Our target was the surface composition regulator from Enterobacterales, or possibly one domain of it. The site lay across several helices and their adjoining loops, mixing aromatic and aliphatic side chains with charged ones.

Here is the target sequence: MINFEKIILEYSEQYTDFAASTIAFMESQEKKIDADEISRRIPQEKRPFFNERLGHYRDIYRPQQ

And here is the starting binder, a nanobody: QVQLQESGGGLVQAGGSLRLSCAASGTIDVVFLMGWYRQAPGKEREFVAAIFANGNTIYADSVKGRFTISRDNAKNTVYLQMNSLKPEDTAVYYCAVEALLDDSRGLVDYWGQGTQVTVSS

Structure prediction before any mutation:
């Protein structure tokens, strides 16, 4: 059984922030990434935090053009 | 499918060092997260360390300051440098990878077969 579940539960704030940062980073590298699929791995109580951080990192990594 | 190739395990005396490697290959679009878990006999599998594609890292408290995780995104390879090894570090170490497949439908999680690390006192 695949099990990143324990890292998500035990380190949920850190995982959530790093996942959001990584999504935005990969988007800036023009990689296909499914942010909605990744968000489903985030505990429900952390999803508003995830969405706020994702928006933040998207602004940082966004190309200026 | 994705294939994981682990290497670097073995027998080492306490205080010694080992470096584990795990290469991911196959029909992969993006490797999102790579990491290591370990399982000692009679214990549950426990988290050791993880590294995201952007370089951010998480370490279990029991290994902080002794283990360093790193990755080579060009090779889809993760490394675990294990220093100051203790008999308590004896376990089978499993590589774990979250990756997007070529059709880009979402993340799929993969596990290696494990590599034995034995630390003698």
């Amino acid at each position: 059984m695949i099990n990143f579940e324990k890292i998500i539960l035990e380190y949920s704030e850190q995982y959530t922030d790093f996942a959001a940062s990584t999504i935005a980073f990969m988007e800036s590298q023009e990689k296909k990434i499914d942010a909605d699929e990744i968000s489903r791995r985030i505990p429900q109580e952390k999803r508003p935090f995830f969405n706020e951080r994702l928006g933040h990192y998207r602004d940082i990594y966004r190309p200026q053009q | 499918q994705v294939q994981l190739q682990e290497s670097g395990g073995g027998l080492v005396q306490a205080g010694g060092s080992l470096r584990l490697s795990c290469a991911a290959s196959g029909t992969i679009d993006v490797v999102f997260l790579m990491g290591w878990y370990r399982q000692a006999p009679g214990k549950e599998r426990e988290f050791v360390a993880a590294i995201f594609a952007n370089g951010n890292t998480i370490y279990a408290d029991s290994v902080k300051g002794r283990f360093t995780i790193s990755r080579d995104n060009a090779k889809n390879t993760v490394y675990l440098q294990m220093n100051s090894l203790k008999p308590e570090d004896t376990a089978v170490y499993y590589c774990a990878v979250e990756a997007l497949l070529d059709d880009s439908r979402g993340l799929v999680d993969y596990w290696g077969q494990g590599t034995q690390v034995t630390v003698s006192s």

All the structures and binding effects here were computed, and none was measured. Numbering runs sequentially along each chain, without an antibody scheme. Mutations were always in the binder, and each mutant was compared with the parent, the best design up to then.

## Mutant 1

We begin in CDR3 with Ala96 to Trp, Glu98 to Met and Asp109 to Met. According to the model, these greatly diminished binding. All three positions had touched target Phe4, and the acids had formed salt bridges with target Arg41. No reliable pose emerged, perhaps because methionine cannot pair with that charge, or because tryptophan crowded the interface.

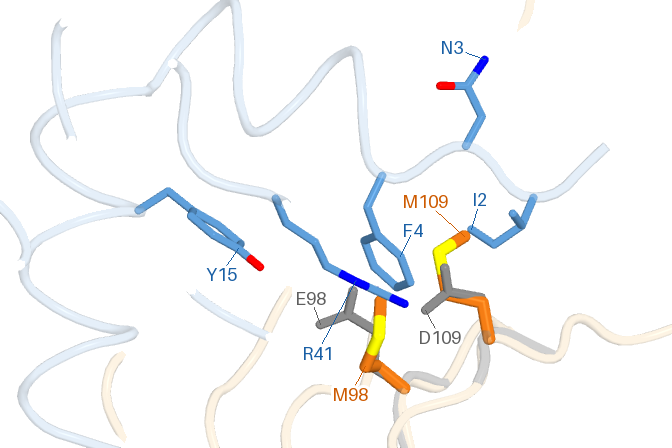
Asp109 to Met and Glu98 to Met on the parent's pose near target Phe4 and Arg41, with old side chains gray, new ones orange and target residues blue. The close-ups each come from a single predicted structure, whose polar contacts are dashed; the discussion ignores those that don't recur across predictions.

## Mutant 2

Next came Phe32 to Trp, Thr57 to Pro and Val97 to Phe. The predicted verdict was strongly destabilizing for binding. Phe32, in CDR1, had nestled among target Ala19, Thr22, Ile23, Met26, Ile33 and Ile38, while the other two were peripheral. The model could not place this mutant confidently, so the cause stayed unclear.

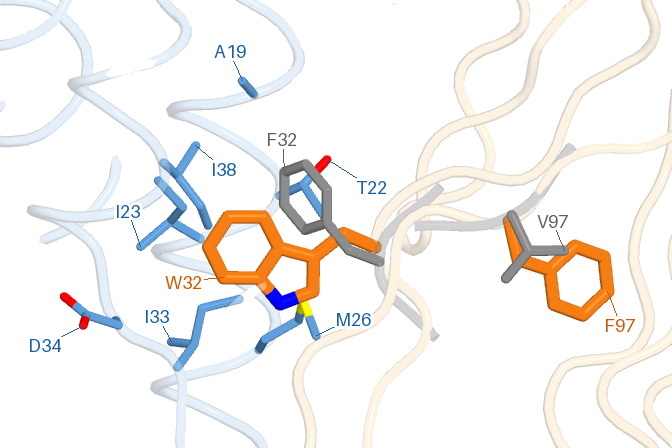
Phe32 to Trp and Val97 to Phe on the parent's pose, with target Thr22, Met26 and Ile38.

## Mutant 3

The mutant with Asn54 to His, Thr57 to Trp and Arg105 to Pro was a stronger predicted binder, and became the parent. In CDR2, His54 kept contact with target Phe25 but gave up hydrogen bonds to target Ser21 and Thr22, and Trp57 stayed peripheral. In CDR3, Pro105 settled against target Asp34, which arginine had only grazed. Binder Asp29 also gained a salt bridge to target Lys31. No single mutation could be credited.

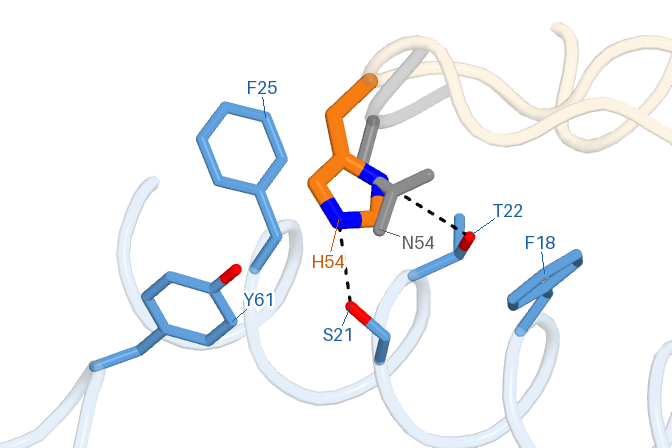
Asn54 to His beside target Ser21, Thr22 and Phe25.

## Mutant 4

Setting Asn56 to Ser against the new parent, the prediction favored the parent by far. This CDR2 position still touched target Phe18, but binder Phe32 lost target Met26, and binder Ile58 lost target Tyr15. Asparagine may have helped hold the surrounding interface in place.

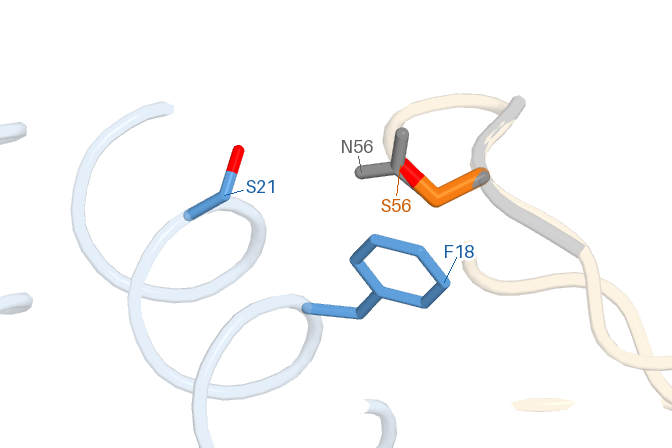
Asn56 to Ser beside target Phe18 and Ser21.

## Mutant 5

With Val30 to Ile, Trp57 to Thr and Leu107 to Phe, predicted affinity worsened sharply. The binder shifted, and position 30, in CDR1, traded target Met26 and Lys31 for Thr22. Thr57 made no lasting contact, while Phe107, in CDR3, kept leucine's contacts with target Ile38 and Arg41.

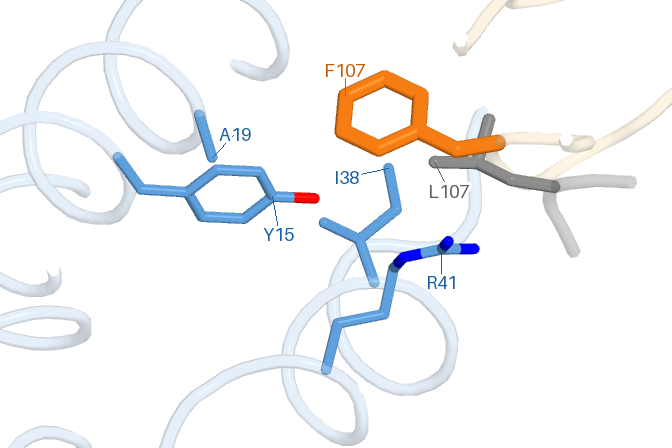
Leu107 to Phe with target Tyr15, Ile38 and Arg41.

## Mutant 6

When Leu107 to Phe was introduced alone, binding was expected to weaken. The ring reached target Ile33 and Ile38, but the packing and backbone hydrogen bond with target Arg41 disappeared. In this pose, leucine apparently fitted better beside the arginine.

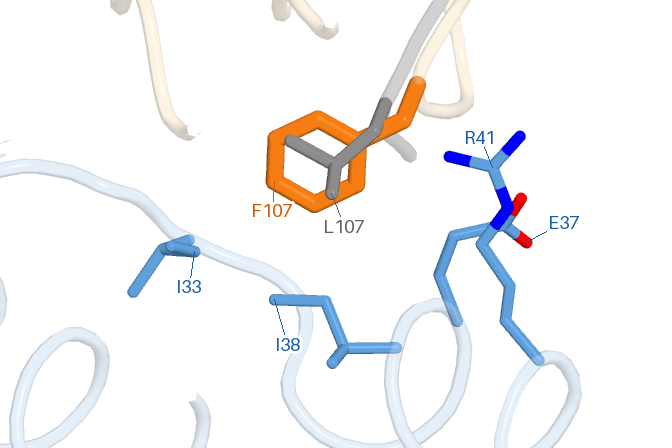
Leu107 to Phe with target Ile33, Ile38 and Arg41.

## Mutant 7

By the model's account, Trp57 to Met, Ala96 to Trp and Glu98 to Ile greatly reduced binding. Glu98 had paired with target Arg41 and hydrogen-bonded to target Tyr15, and isoleucine's side chain can do neither. As in mutant 1, bulk at 96 came with loss of this acid, and no dependable pose resulted.

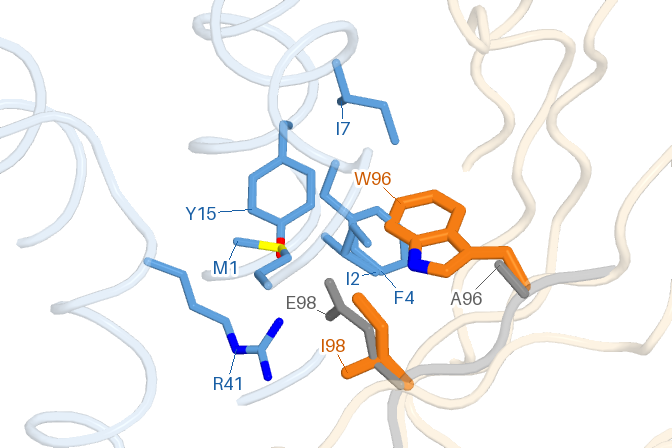
Glu98 to Ile and Ala96 to Trp on the parent's pose, near target Phe4, Tyr15 and Arg41.

## Mutant 8

For Ile58 to Leu, in CDR2, the computed verdict was destabilizing. Leucine kept target Gln14 and Phe18 but lost Tyr11 and Tyr15. The side chains are isomers, so the position of the branch probably mattered against these rings.

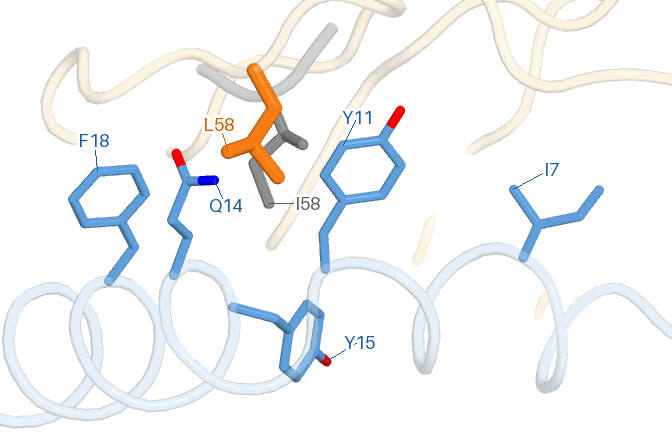
Ile58 to Leu among target Tyr11, Gln14, Tyr15 and Phe18.

## Mutant 9

Carrying Phe32 to Met, Phe52 to Leu and His54 to Ser, this mutant was predicted to bind about as well as the parent, which stayed. In a shifted pose, Met32 took over target Tyr15, Phe18 and Ala19, formerly covered by Phe52 of CDR2. Leu52 reached target Ile7, Tyr11 and Tyr15, and Ser54 lost steady contact. The new packing seemingly offset the old.

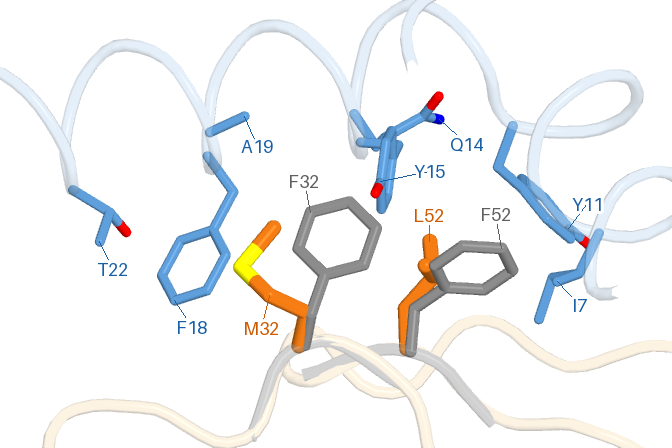
Pro­jected onto the new pose, the old binder shows Phe32 to Met and Phe52 to Leu near target Tyr11, Tyr15 and Phe18.

## Mutant 10

Comparing Pro105 to Asp with the parent, the predicted advantage went to the parent. Aspartate gained a salt bridge to target Lys32 but stopped packing against target Asp34. Nearby like charges or a looser loop may have outweighed that gain.

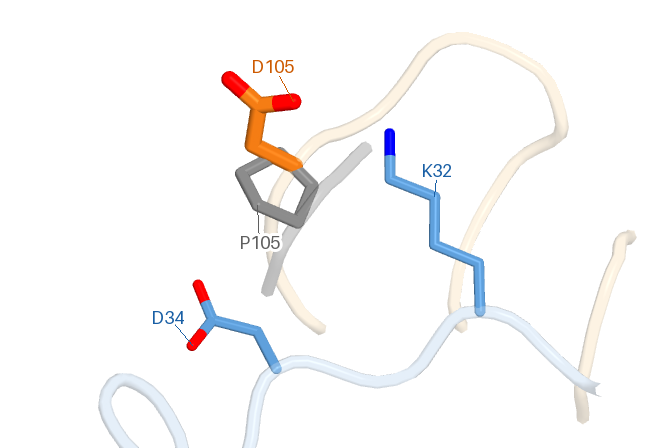
Pro105 to Asp with target Lys32 and Asp34.

## Mutant 11

After Phe52 to Leu, Leu100 to Ile and Leu107 to Ala, modelled affinity fell steeply. The pose moved, leaving Leu52 on target Tyr11 alone. Ile100, in CDR3, gained packing on target Met26 and Ile33, but Ala107 no longer reached target Ile38. The smaller side chains plausibly left too much hydrophobic surface uncovered.

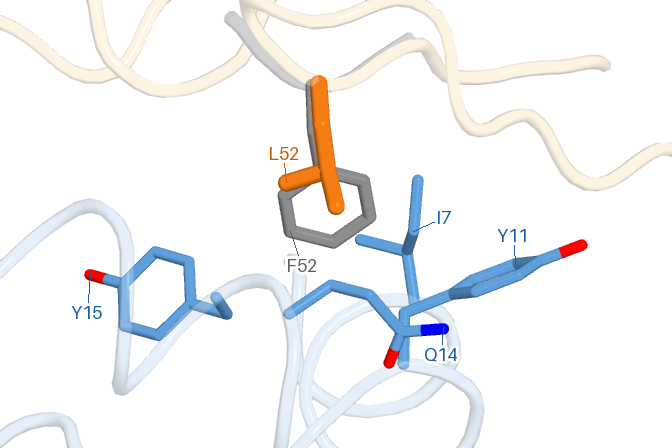
Phe52 to Leu near target Tyr11 and Tyr15, with the old binder laid onto the new pose.

## Mutant 12

Introducing Ala50 to Leu, in CDR2, was expected to weaken binding. Alanine had just brushed target Ile7, whereas leucine reached target Phe4 and Tyr15. However, binder Tyr37 lost its hydrogen bond to the backbone of target Asn3, and binder Glu98 lost target Phe4. The added bulk seemed to displace its neighbors.

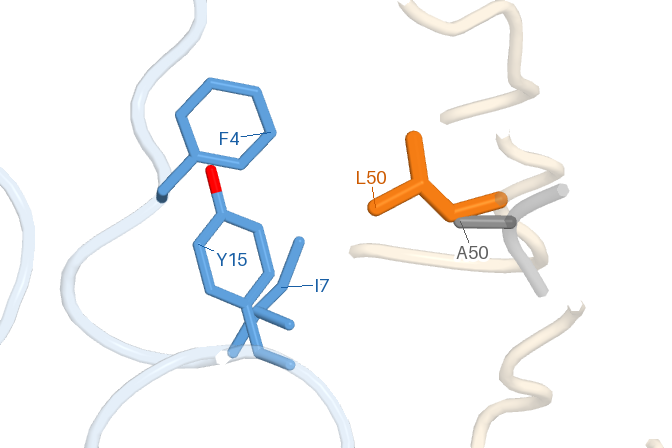
Ala50 to Leu with target Phe4, Ile7 and Tyr15.

## Mutant 13

The model suggested that Phe52 to His severely diminished binding. Phenylalanine had lain against target Tyr15, Phe18 and Ala19, and histidine gave no trustworthy pose. A polar ring probably suited that greasy patch poorly.

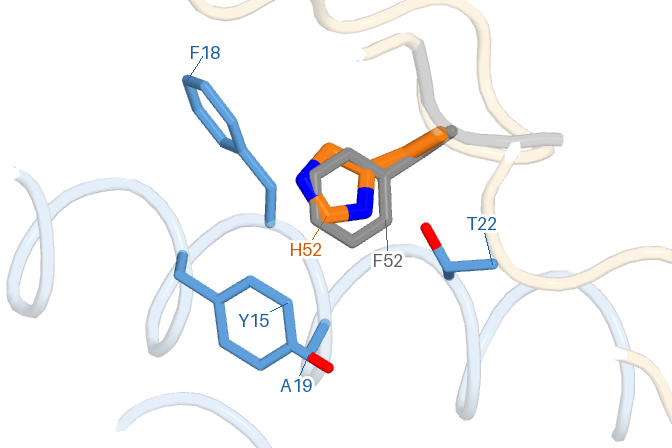
Phe52 to His on the parent's pose, with target Tyr15, Phe18 and Ala19.

## Mutant 14

For Phe52 to Tyr, the predicted effect on binding was strongly destabilizing. The binder shifted, and tyrosine left the patch for target Tyr11 and Gln14, hydrogen-bonding to the latter. Its hydroxyl was presumably hard to bury where phenylalanine had sat.

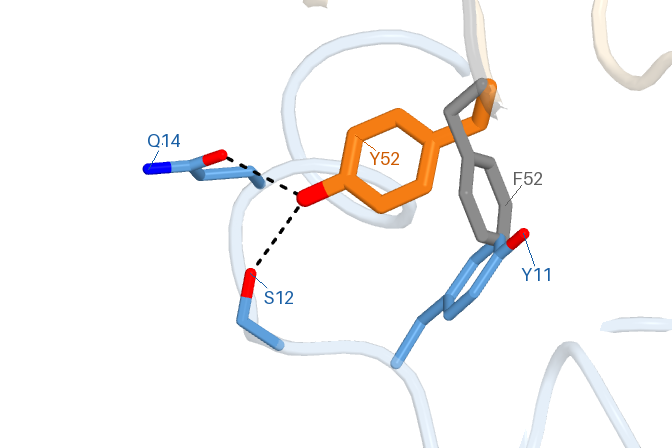
Phe52 to Tyr near target Tyr11 and Gln14, with the old binder laid onto the new pose.

## Mutant 15

The mutant combining Phe52 to Met, Ala53 to Ile and Leu100 to Trp was a weaker predicted binder. In a shifted pose, Met52 touched target Tyr11, Gln14 and Tyr15, and Ile53 met target Phe18. Trp100 covered much of the surface previously held by binder Phe32, including target Ile23 and Met26. These contacts did not readily explain the loss.

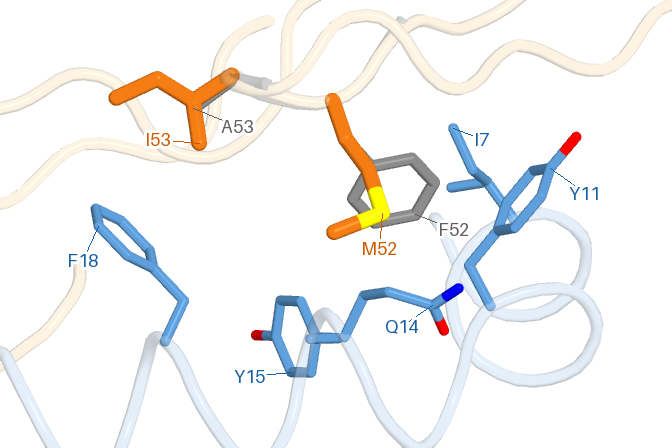
Phe52 to Met and Ala53 to Ile near target Tyr15 and Phe18, with the old binder laid onto the new pose.

## Mutant 16

With Phe32 to His, Ile58 to Asn and Leu107 to Trp, the prediction heavily favored the parent. No convincing pose emerged. Positions 32 and 58 had both faced largely hydrophobic surface, so polarity was a plausible cause, as was bulk beside target Ile38 and Arg41.

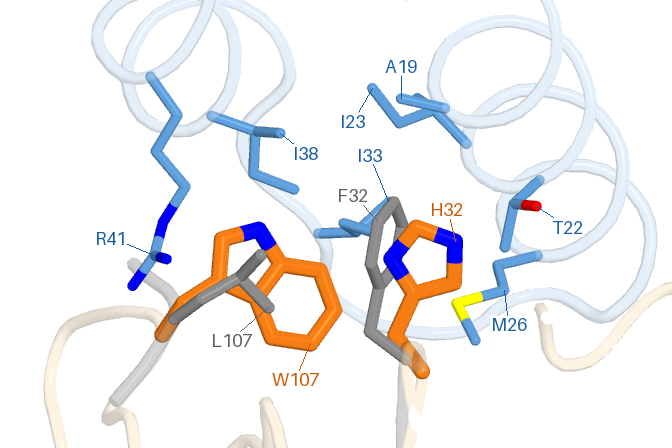
Phe32 to His and Leu107 to Trp on the parent's pose, with target Met26, Ile38 and Arg41.

## Mutant 17

With Asp29 to Tyr, in CDR1, predicted affinity improved greatly, and this mutant became the parent. In place of the salt bridge to target Lys31, tyrosine packed against target Thr22, Met26 and Lys31 and hydrogen-bonded to target Gln29. The pose shifted, bringing binder Phe32 onto target Tyr15 and Phe18. Similar shifts had accompanied poorer mutants, so the gain probably came from tyrosine covering the Met26 surface that binder Val30 and Phe32 vacated.

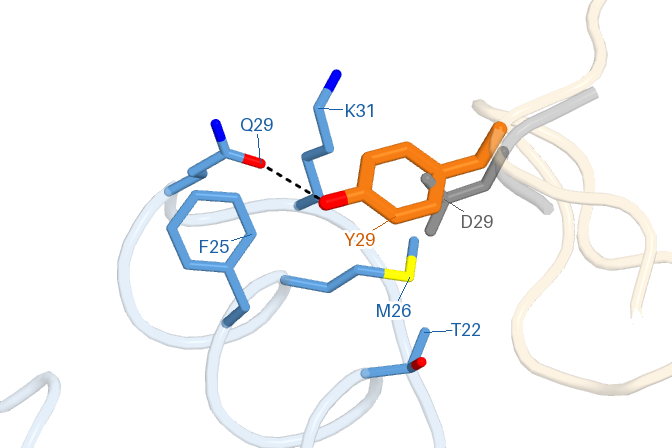
Asp29 to Tyr among target Thr22, Met26, Gln29 and Lys31, with the old binder laid onto the new pose.

## Mutant 18

When Leu33 to Ile, Leu100 to Ile and Leu107 to Phe were introduced, binding was expected to improve, and all three were kept. Binder Ile33, in CDR1, retained target Phe4, Ile7, Ile8 and Tyr15. Ile100 exchanged target Ile33 for Met26, and binder Asp102 gained a salt bridge to target Lys31. Phe107 lost the backbone hydrogen bond to target Arg41 but added target Tyr15. That ring had hurt the prediction in mutant 6, so either the new pose suited it or its companions compensated.

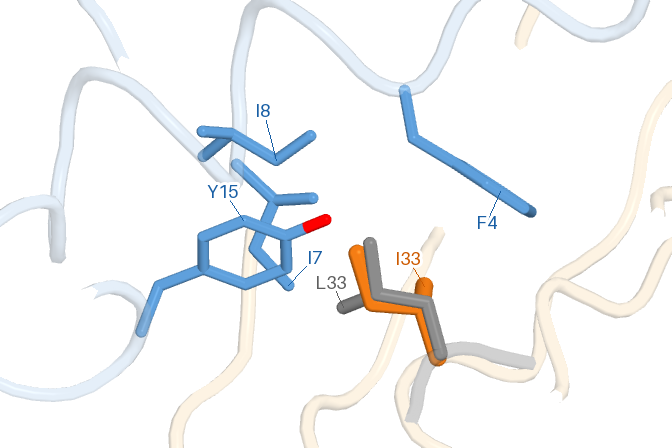
Leu33 to Ile with target Phe4, Ile7, Ile8 and Tyr15.

## What the target wanted

Mutant 18, which also carried the mutations of mutants 3 and 17, was the best overall. It had a confidently modelled interface and was predicted to bind far better than the start.

Its sequence was: QVQLQESGGGLVQAGGSLRLSCAASGTIYVVFIMGWYRQAPGKEREFVAAIFAHGNWIYADSVKGRFTISRDNAKNTVYLQMNSLKPEDTAVYYCAVEAILDDSPGFVDYWGQGTQVTVSS

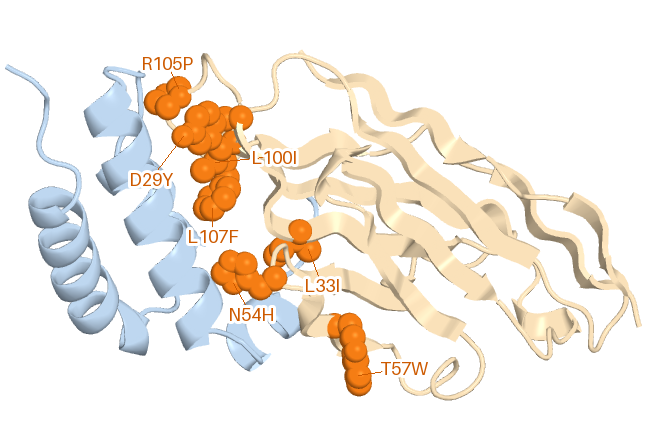
The final complex, with the target pale blue, the binder pale orange and side chains that differ from the start as orange spheres.

The predictions favored a hydrophobic center, with binder Phe32 and Phe52 on target Tyr15 and Phe18, and aliphatic residues at binder positions 33 and 58 near target Ile7. The clearest single gain came from binder Tyr29, offering a ring to target Met26 and a hydrogen bond to target Gln29. In CDR3, the favored design kept the acids Glu98 and Asp109 facing target Arg41, hydrophobes at 100 and 107 against target Ile38, and proline at 105.

In the parents tested, the predictions disfavored polar rings at binder position 52, leucine at 50 or 58, serine at 56 and aspartate at 105. They also disfavored losing Glu98 while enlarging Ala96, though those changes were never separated. The best choice at 107 appeared to depend on context, so a residue was best judged in the pose it would occupy.